# Side-chain swaps in a nanobody against a fungal carrier domain

The target was the carrier domain of an adenylate-forming reductase from Aspergillus terreus.

Target sequence: DSLEEDLKDLIQREIGWKISPSEWLQDSDLFELGMNSLQAIRLHRLLLSSLPVDSRERVGADFVYRSPSVSKLGASLRHLA

Starting nanobody, numbered sequentially along the chain: QVQLVESGGGLVQPGGSLRLSCAASGFNLLTYVMNWVRQPPGKGLEWVSGIAGLLATTTYADSVEGRFTIIRDNDKKMVYLQMTSLKTEDTAVYYCAREIVSEDNPLSGTLGVEGQGTQVTVSS

Computed backbone of the complex, before any changes:
């Protein structure tokens, strides 16, 4: 859906992480695909800035680690809405 | 490098409509909450509306809810404010603003006025 496509775009364009289309279709764990801790910190900060102030307290520093695939991130973000 | 350019303001009668445009460059709209703020004559800045980057959640000040609609077009890098049922109280300079979240305090943000604004005058 559009949230997952936006998340993929954010990861690729803003973090600069090149992942093949087939890897995206498999909804693979981002850390198994090679995301390091600096990239996870950067993703966390981009999520904070993209969300309303009221939602930011619920997006803690471990958010990406607890939701480590695009579909899990999307589900966790939708739960905040 | 970052630019926000507002346009579309003008003189309109009460009850009329206008659509304001904000052309954004130098950043990705998905990574920020984008807002419209306004400055009525002789007054400070007043928040009008916002749209979140992800989820596209929209919010409105009570004074404009039901009359104004915030719209974002990511492909064109545009944010719009569709205004209807305009009142004389809506007269102001309107600014498009990014909410800036600092590294030092990521749980709070500030609104940065970065453009010249566009004048809306509602008058008989």
């Amino acid at each position: 859906d559009s949230l997952e496509e936006d998340l993929k775009d954010l990861i690729q364009r803003e973090i600069g992480w090149k992942i093949s289309p087939s890897e995206w279709l498999q909804d693979s764990d981002l850390f198994e695909l090679g995301m390091n801790s600096l990239q996870a910190i950067r993703l966390h900060r981009l999520l904070l800035s993209s969300l309303p102030v009221d939602s930011r307290e619920r997006v803690g520093a471990d958010f990406v680690y607890r939701s480590p695939s695009v579909s899990k991130l999307g589900a966790s973000l939708r739960h905040l809405a | 490098q970052v630019q926000l350019v507002e346009s579309g303001g003008g003189l309109v009668q009460p009850g009329g409509s206008l659509r304001l445009s904000c052309a954004a460059s130098g950043f990705n709209l998905l990574t920020y909450v984008m807002n419209w703020v306004r400055q009525p004559p002789g007054k400070g800045l007043e928040w009008v509306s916002g749209i979140a980057g992800l989820l596209a959640t929209t919010t409105y000040a009570d004074s404009v809810e039901g009359r104004f609609t915030i719209i974002r077009d990511n492909d064109k890098k545009m944010v719009y404010l569709q205004m209807t049922s305009l009142k004389t109280e809506d007269t102001a300079v309107y600014y498009c603003a990014r909410e800036i979240v600092s590294e030092d305090n990521p749980l709070s943000g500030t609104l940065g006025v970065e453009g010249q604004g566009t004048q809306v005058t509602v008058s008989s």

All structures and outcomes were computed, not measured, with each effect judged by comparing predicted interfaces.

## The binder's loops along target residues 45 to 51

The first mutant swapped V to I at position 101, in the binder's CDR3, where valine rested against target S49. Predicted affinity increased, and the mutant became the current lead. I101 touched target R45, L48 and S49 and made a backbone hydrogen bond to R45. The extra carbon probably let it cover more of the helix surface.

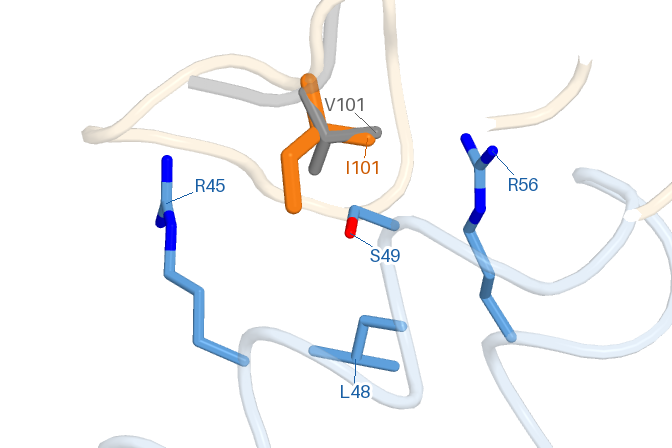
V to I at position 101, with the old side chain in gray, the new one in orange, and target R45, L48, S49 and R56 in blue. Here and below, any dashes link polar atoms that lie close in one sampled model; the text counts only contacts that most of the models share.

The next mutant combined V to P at position 33 with S to E at position 102. V33 paired its backbone with that of target S49 and touched L51, while S102 had a backbone hydrogen bond to target R45. Computed binding went down sharply, and the model could not place the binder reliably. Proline lacks an amide hydrogen and restricts the backbone, so it may have broken the pairing, but neither swap was tested alone.

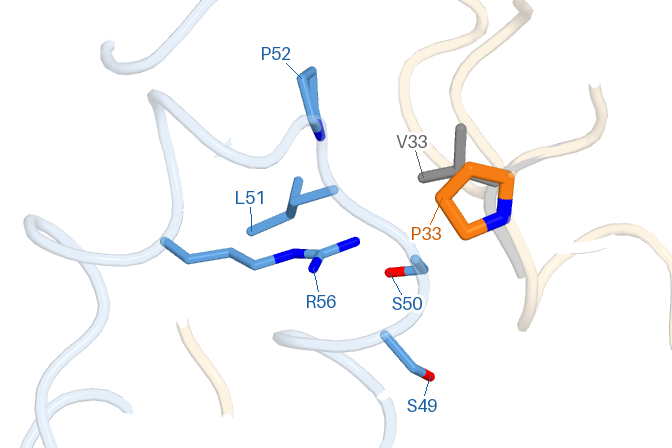
V to P at position 33, beside target S49, S50, L51, P52 and R56.

I to D at position 101 replaced the side chain lying across target R45, L48 and S49. The swap was predicted to be strongly deleterious, and no dependable complex emerged. Despite the nearby arginine, a short, charged group probably could not substitute for nonpolar packing.

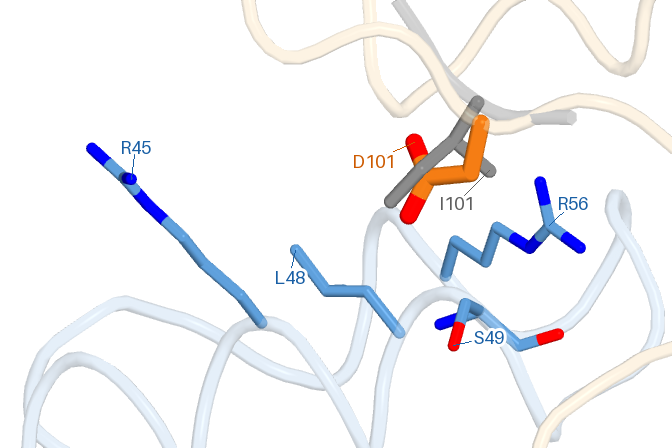
I to D at position 101, facing target R45, L48, S49 and R56.

L to G at position 55 came with E to R at position 103. Binder L55 sat among target L3, L51 and L77, whereas E103 only grazed target R45. The pair was expected to hurt. G55 hardly reached L3, R103 stayed at the fringe of R45, and I101 lost its hydrogen bond, although new contacts appeared elsewhere. Either the lost hydrophobic packing or a positive charge near R45 could have been responsible.

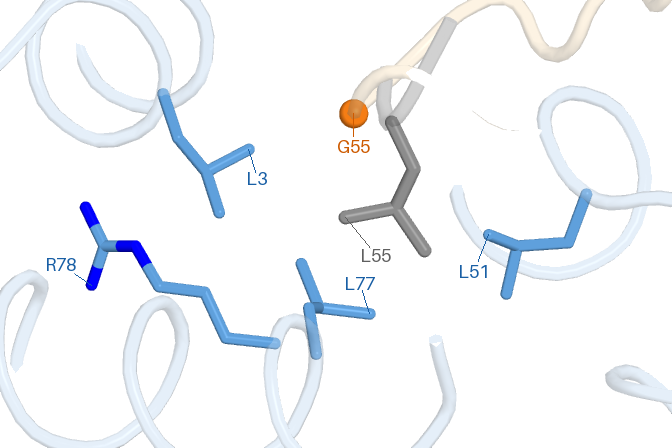
L to G at position 55, near target L3, L51, L77 and R78.

## CDR2 against target S50, L51 and P52

G to V at position 53 added a side chain where the binder's backbone was hydrogen bonded to that of target S50. By the model, this mutant was far less likely to bind, and its placement was uncertain. So close an approach between backbones probably left no room for valine, or required a conformation that glycine adopts more easily.

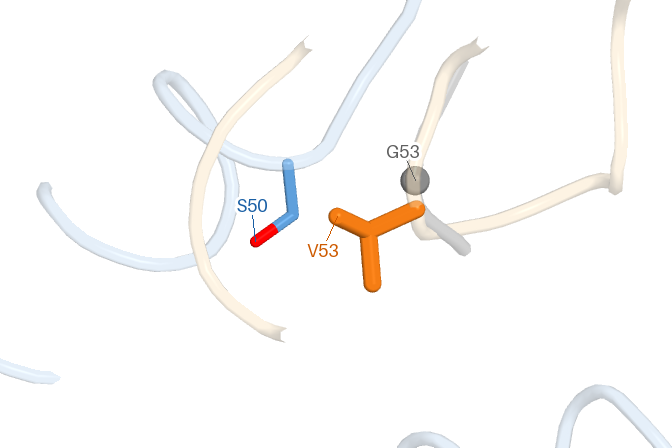
G to V at position 53, next to target S50.

A to S at position 52 put a hydroxyl on a side chain that touched target P52. The change was predicted to be neutral, and the current lead kept alanine. S52 still met P52, and binder T31 gained a hydrogen bond between its backbone and that of target S50. Serine was apparently small enough to fit, without any net advantage.

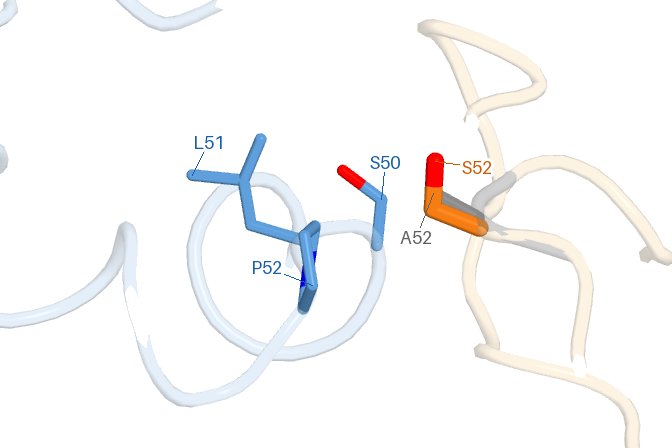
A to S at position 52, with target S50, L51 and P52.

A to V at position 52 enlarged the same contact with target P52. Predicted affinity decreased steeply, leaving no trustworthy bound arrangement. Valine branches right beside the backbone and may have pushed the loop away from the target.

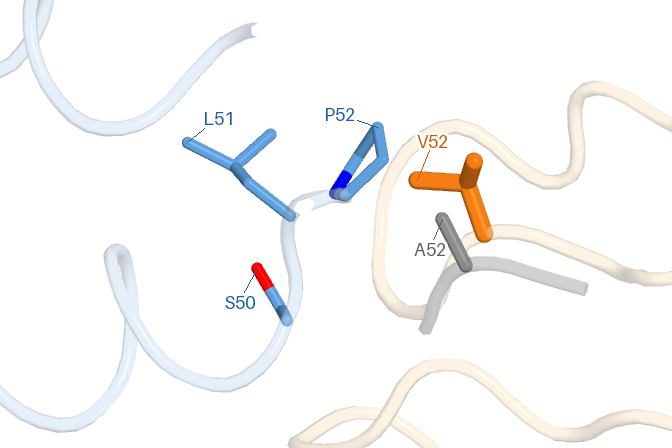
A to V at position 52, opposite target S50, L51 and P52.

A to N at position 52 exchanged the methyl against target P52 for a longer, polar group. Computed binding went down. N52 kept that contact, but binder T31 lost target E14, binder L55 lost target L51, and I101 lost its hydrogen bond. Binder V33 and I101 picked up target P52 and R56, respectively, suggesting that the nanobody had shifted to accommodate the bulk.

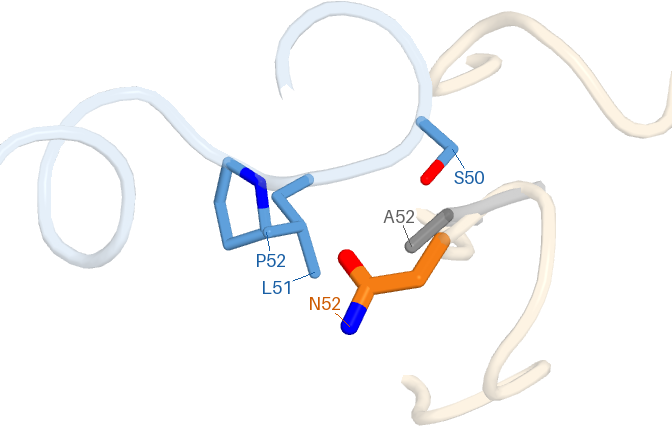
A to N at position 52, alongside target S50, L51 and P52.

## CDR3 and CDR1 on the target's helices

One mutant paired I to V at position 101 with D to Y at position 104. I101 spanned target R45, L48 and S49, while D104 had no lasting contact. The combination was predicted to be deleterious. V101 reached only S49, and Y104 found no steady partner. Undoing the earlier gain at position 101 probably explained the decline, leaving the tyrosine's own effect unknown.

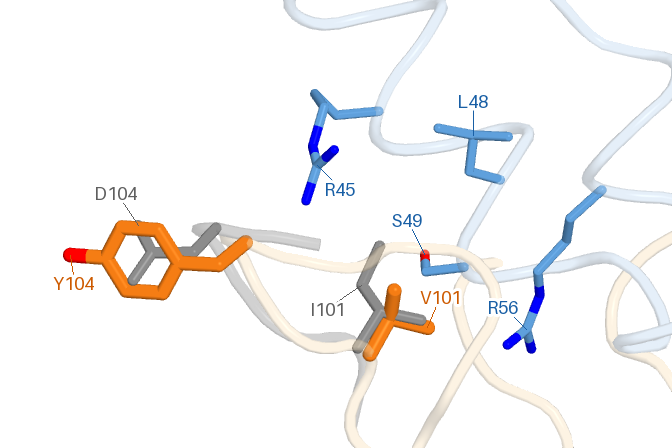
I to V at position 101 and D to Y at position 104, with target R45, L48, S49 and R56.

I to Y at position 101 brought an aromatic ring to the patch formed by target R45, L48 and S49. This was expected to hurt considerably. Y101 touched target L48, S49 and R56 but left R45, and binder V33 lost its backbone pairing with S49. Taken with valine and aspartate, the result suggested a site suited to a medium-sized aliphatic group.

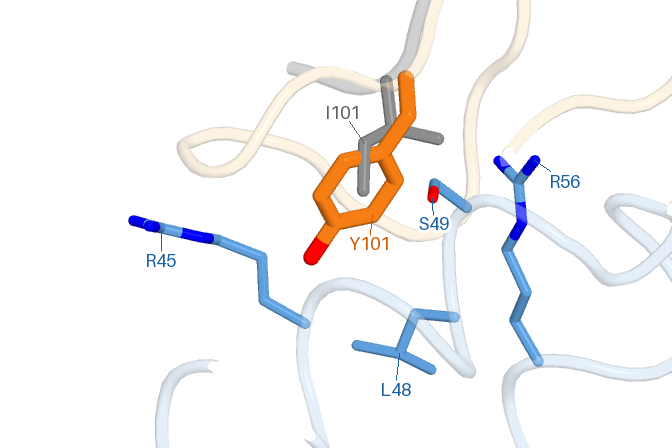
I to Y at position 101, near target R45, L48, S49 and R56.

L to K at position 30 was tested with L to R at position 107. L30 lay against target D6, and L107 against target R56 and E57. Computed binding fell a long way, and the model settled on no convincing complex. Both swaps replaced nonpolar packing with charge, and R107 may have been repelled by R56, but this mutant could not separate their effects.

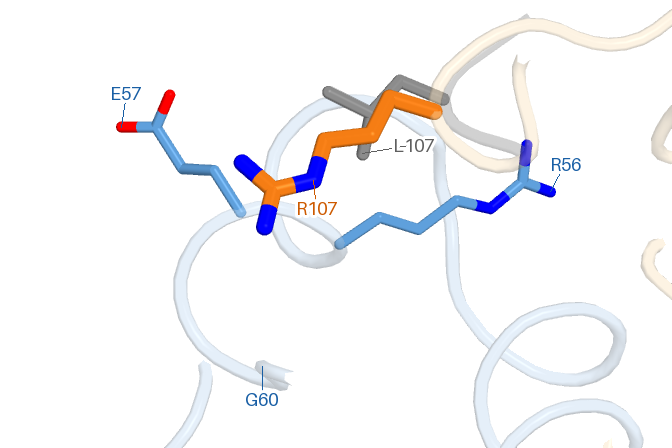
L to R at position 107, beside target R56, E57 and G60.

T to A at position 31 was combined with G to A at position 112. T31 touched target E14 and L46 and had a backbone hydrogen bond to S49, while G112 made no consistent contact. The mutant was more likely to bind, by the model, and became the current lead. A31 kept only the hydrogen bond, and A112 stayed off the interface. Binder N28 gained a hydrogen bond to target D9, L30 reached target L10, and L54 paired backbones with target S50, although I101 lost its bond to R45. A smaller residue 31 may have let the loops settle closer, but an indirect contribution from A112 remained possible.

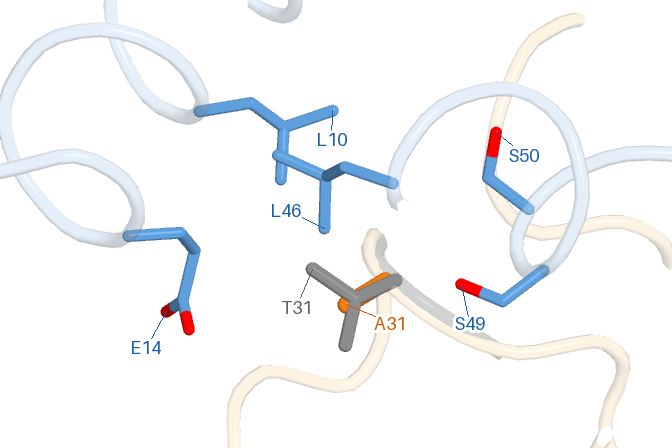
T to A at position 31, among target L10, E14, L46, S49 and S50.

L to K at position 30 was then tried alone, replacing a leucine that now touched target D6 and L10. Predicted affinity decreased. K30 kept both contacts and added salt bridges to target D6 and D9, so the contacts alone did not explain the loss. Perhaps the bridges did not repay the cost of partly removing the charges from water.

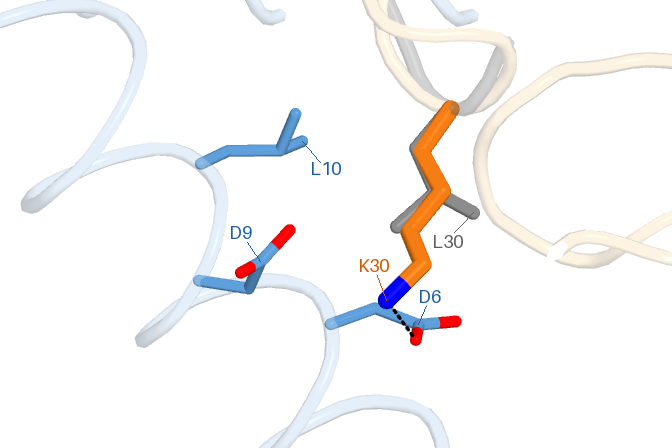
L to K at position 30, facing target D6, D9 and L10.

E to Y at position 103 changed a residue that only brushed target R45. The swap was predicted to be beneficial and was carried into the current lead. Y103 lay against R45, plausibly because a flat ring offered arginine a broader packing surface than the flexible glutamate had.

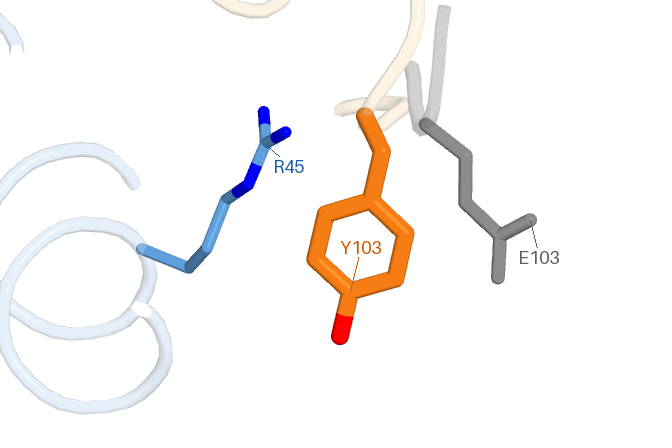
E to Y at position 103, next to target R45.

## The target's leucine patch and its surroundings

A to Q at position 52 lengthened a side chain by then tucked against target L51 and P52. The model rated this mutant much less likely to bind. Q52 kept only P52. Although binder A31 and V33 gained contacts, N28 lost its hydrogen bond to target D9, and L30 lost target D9 and L10. As with asparagine, extra bulk here seemed to displace neighboring CDR1.

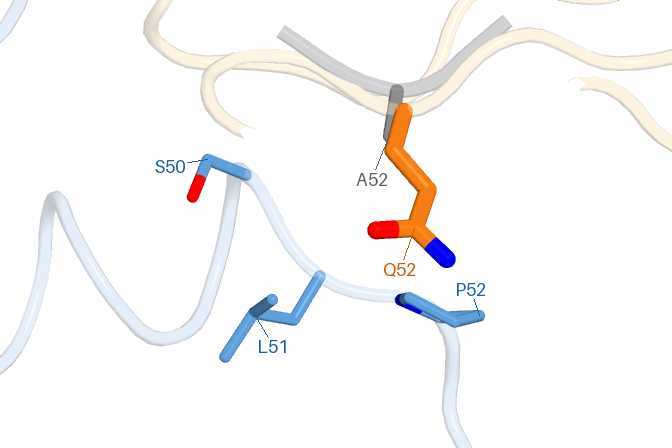
A to Q at position 52, with target S50, L51 and P52.

L to K at position 30 was next joined by Y to K at position 103. L30 covered target D6, D9 and L10, and Y103 leaned on target R45. Together the swaps were expected to hurt. K30 again formed salt bridges with D6 and D9, while K103 scarcely reached R45. Lysine at position 30 had already been unfavorable alone, and losing the ring may have contributed.

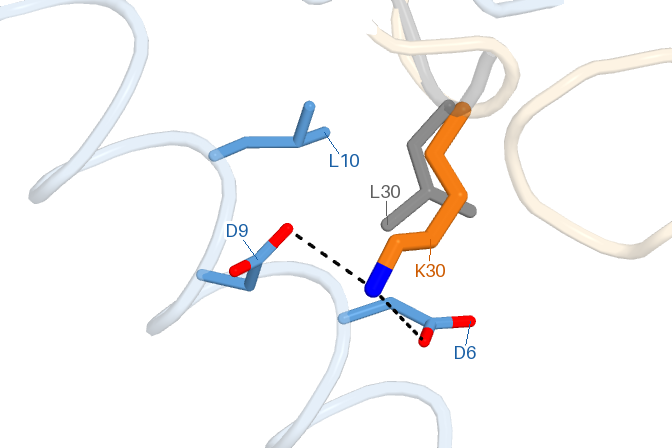
L to K at position 30, near target D6, D9 and L10.

L to W at position 55 enlarged the binder residue resting on target L3 and L51. Predicted affinity decreased greatly. W55 left L3 and spread over target L51, P52, S55, L77, L80 and A81, while binder L54 gained target L51 but lost L3 and L7. The large ring seemed to win its wider footprint by pulling its neighbor out of place.

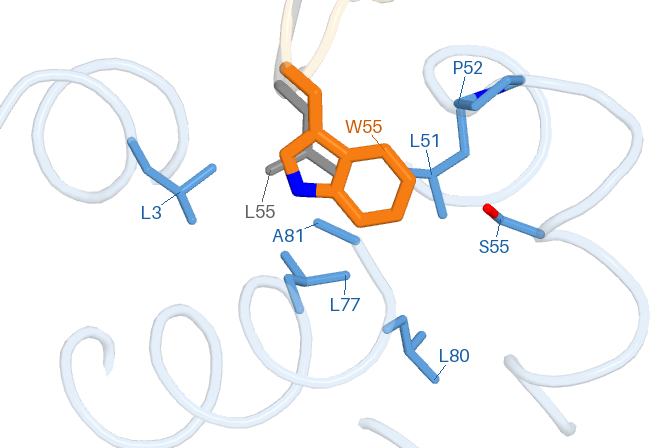
L to W at position 55, among target L3, L51, P52, S55, L77, L80 and A81.

## The whole interface

The best design carried T to A at position 31, V to I at position 101, E to Y at position 103 and G to A at position 112. By the model, it was far more likely to bind than the starting nanobody, and its interface was predicted with moderate confidence.

Final sequence: QVQLVESGGGLVQPGGSLRLSCAASGFNLLAYVMNWVRQPPGKGLEWVSGIAGLLATTTYADSVEGRFTIIRDNDKKMVYLQMTSLKTEDTAVYYCAREIISYDNPLSGTLAVEGQGTQVTVSS

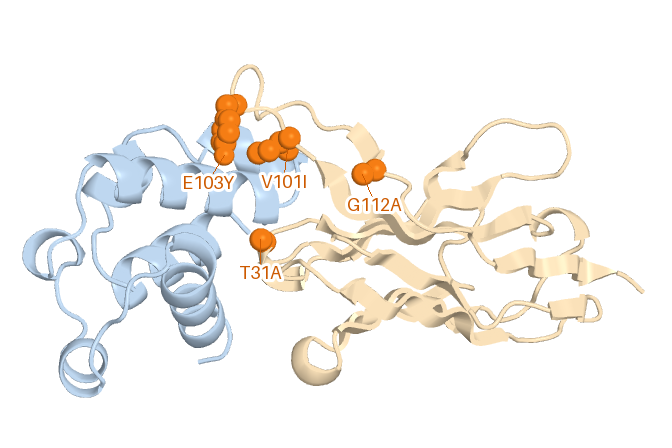
The final complex, with the target in pale blue, the binder in pale orange, and side chains that differ from the start as orange spheres.

The predictions favored a binder that held its backbone close to target S49 and S50, through hydrogen bonds from positions 31, 33, 53 and 54. That fit went with small side chains: glycine at 53, alanine or serine at 52, and alanine at 31, which was tested only together with alanine at 112.

Around this core, they favored aliphatic side chains of moderate size: leucine at 30 against the target's first helix, leucine at 55 beside binder L54 on the leucine patch, and isoleucine at 101 over target L48 and S49. Tyrosine at 103 suited target R45. Binder N28 hydrogen bonded to target D9 and E14, and binder E99 formed a salt bridge with target R56, though neither was varied.

The predictions disfavored added bulk at 52 and 53, large rings at 55 and 101, aspartate at 101, and lysine at 30, even when it formed salt bridges. Proline at 33, glycine at 55 and positive charges at 103 or 107 were also suspect, but appeared only in double mutants.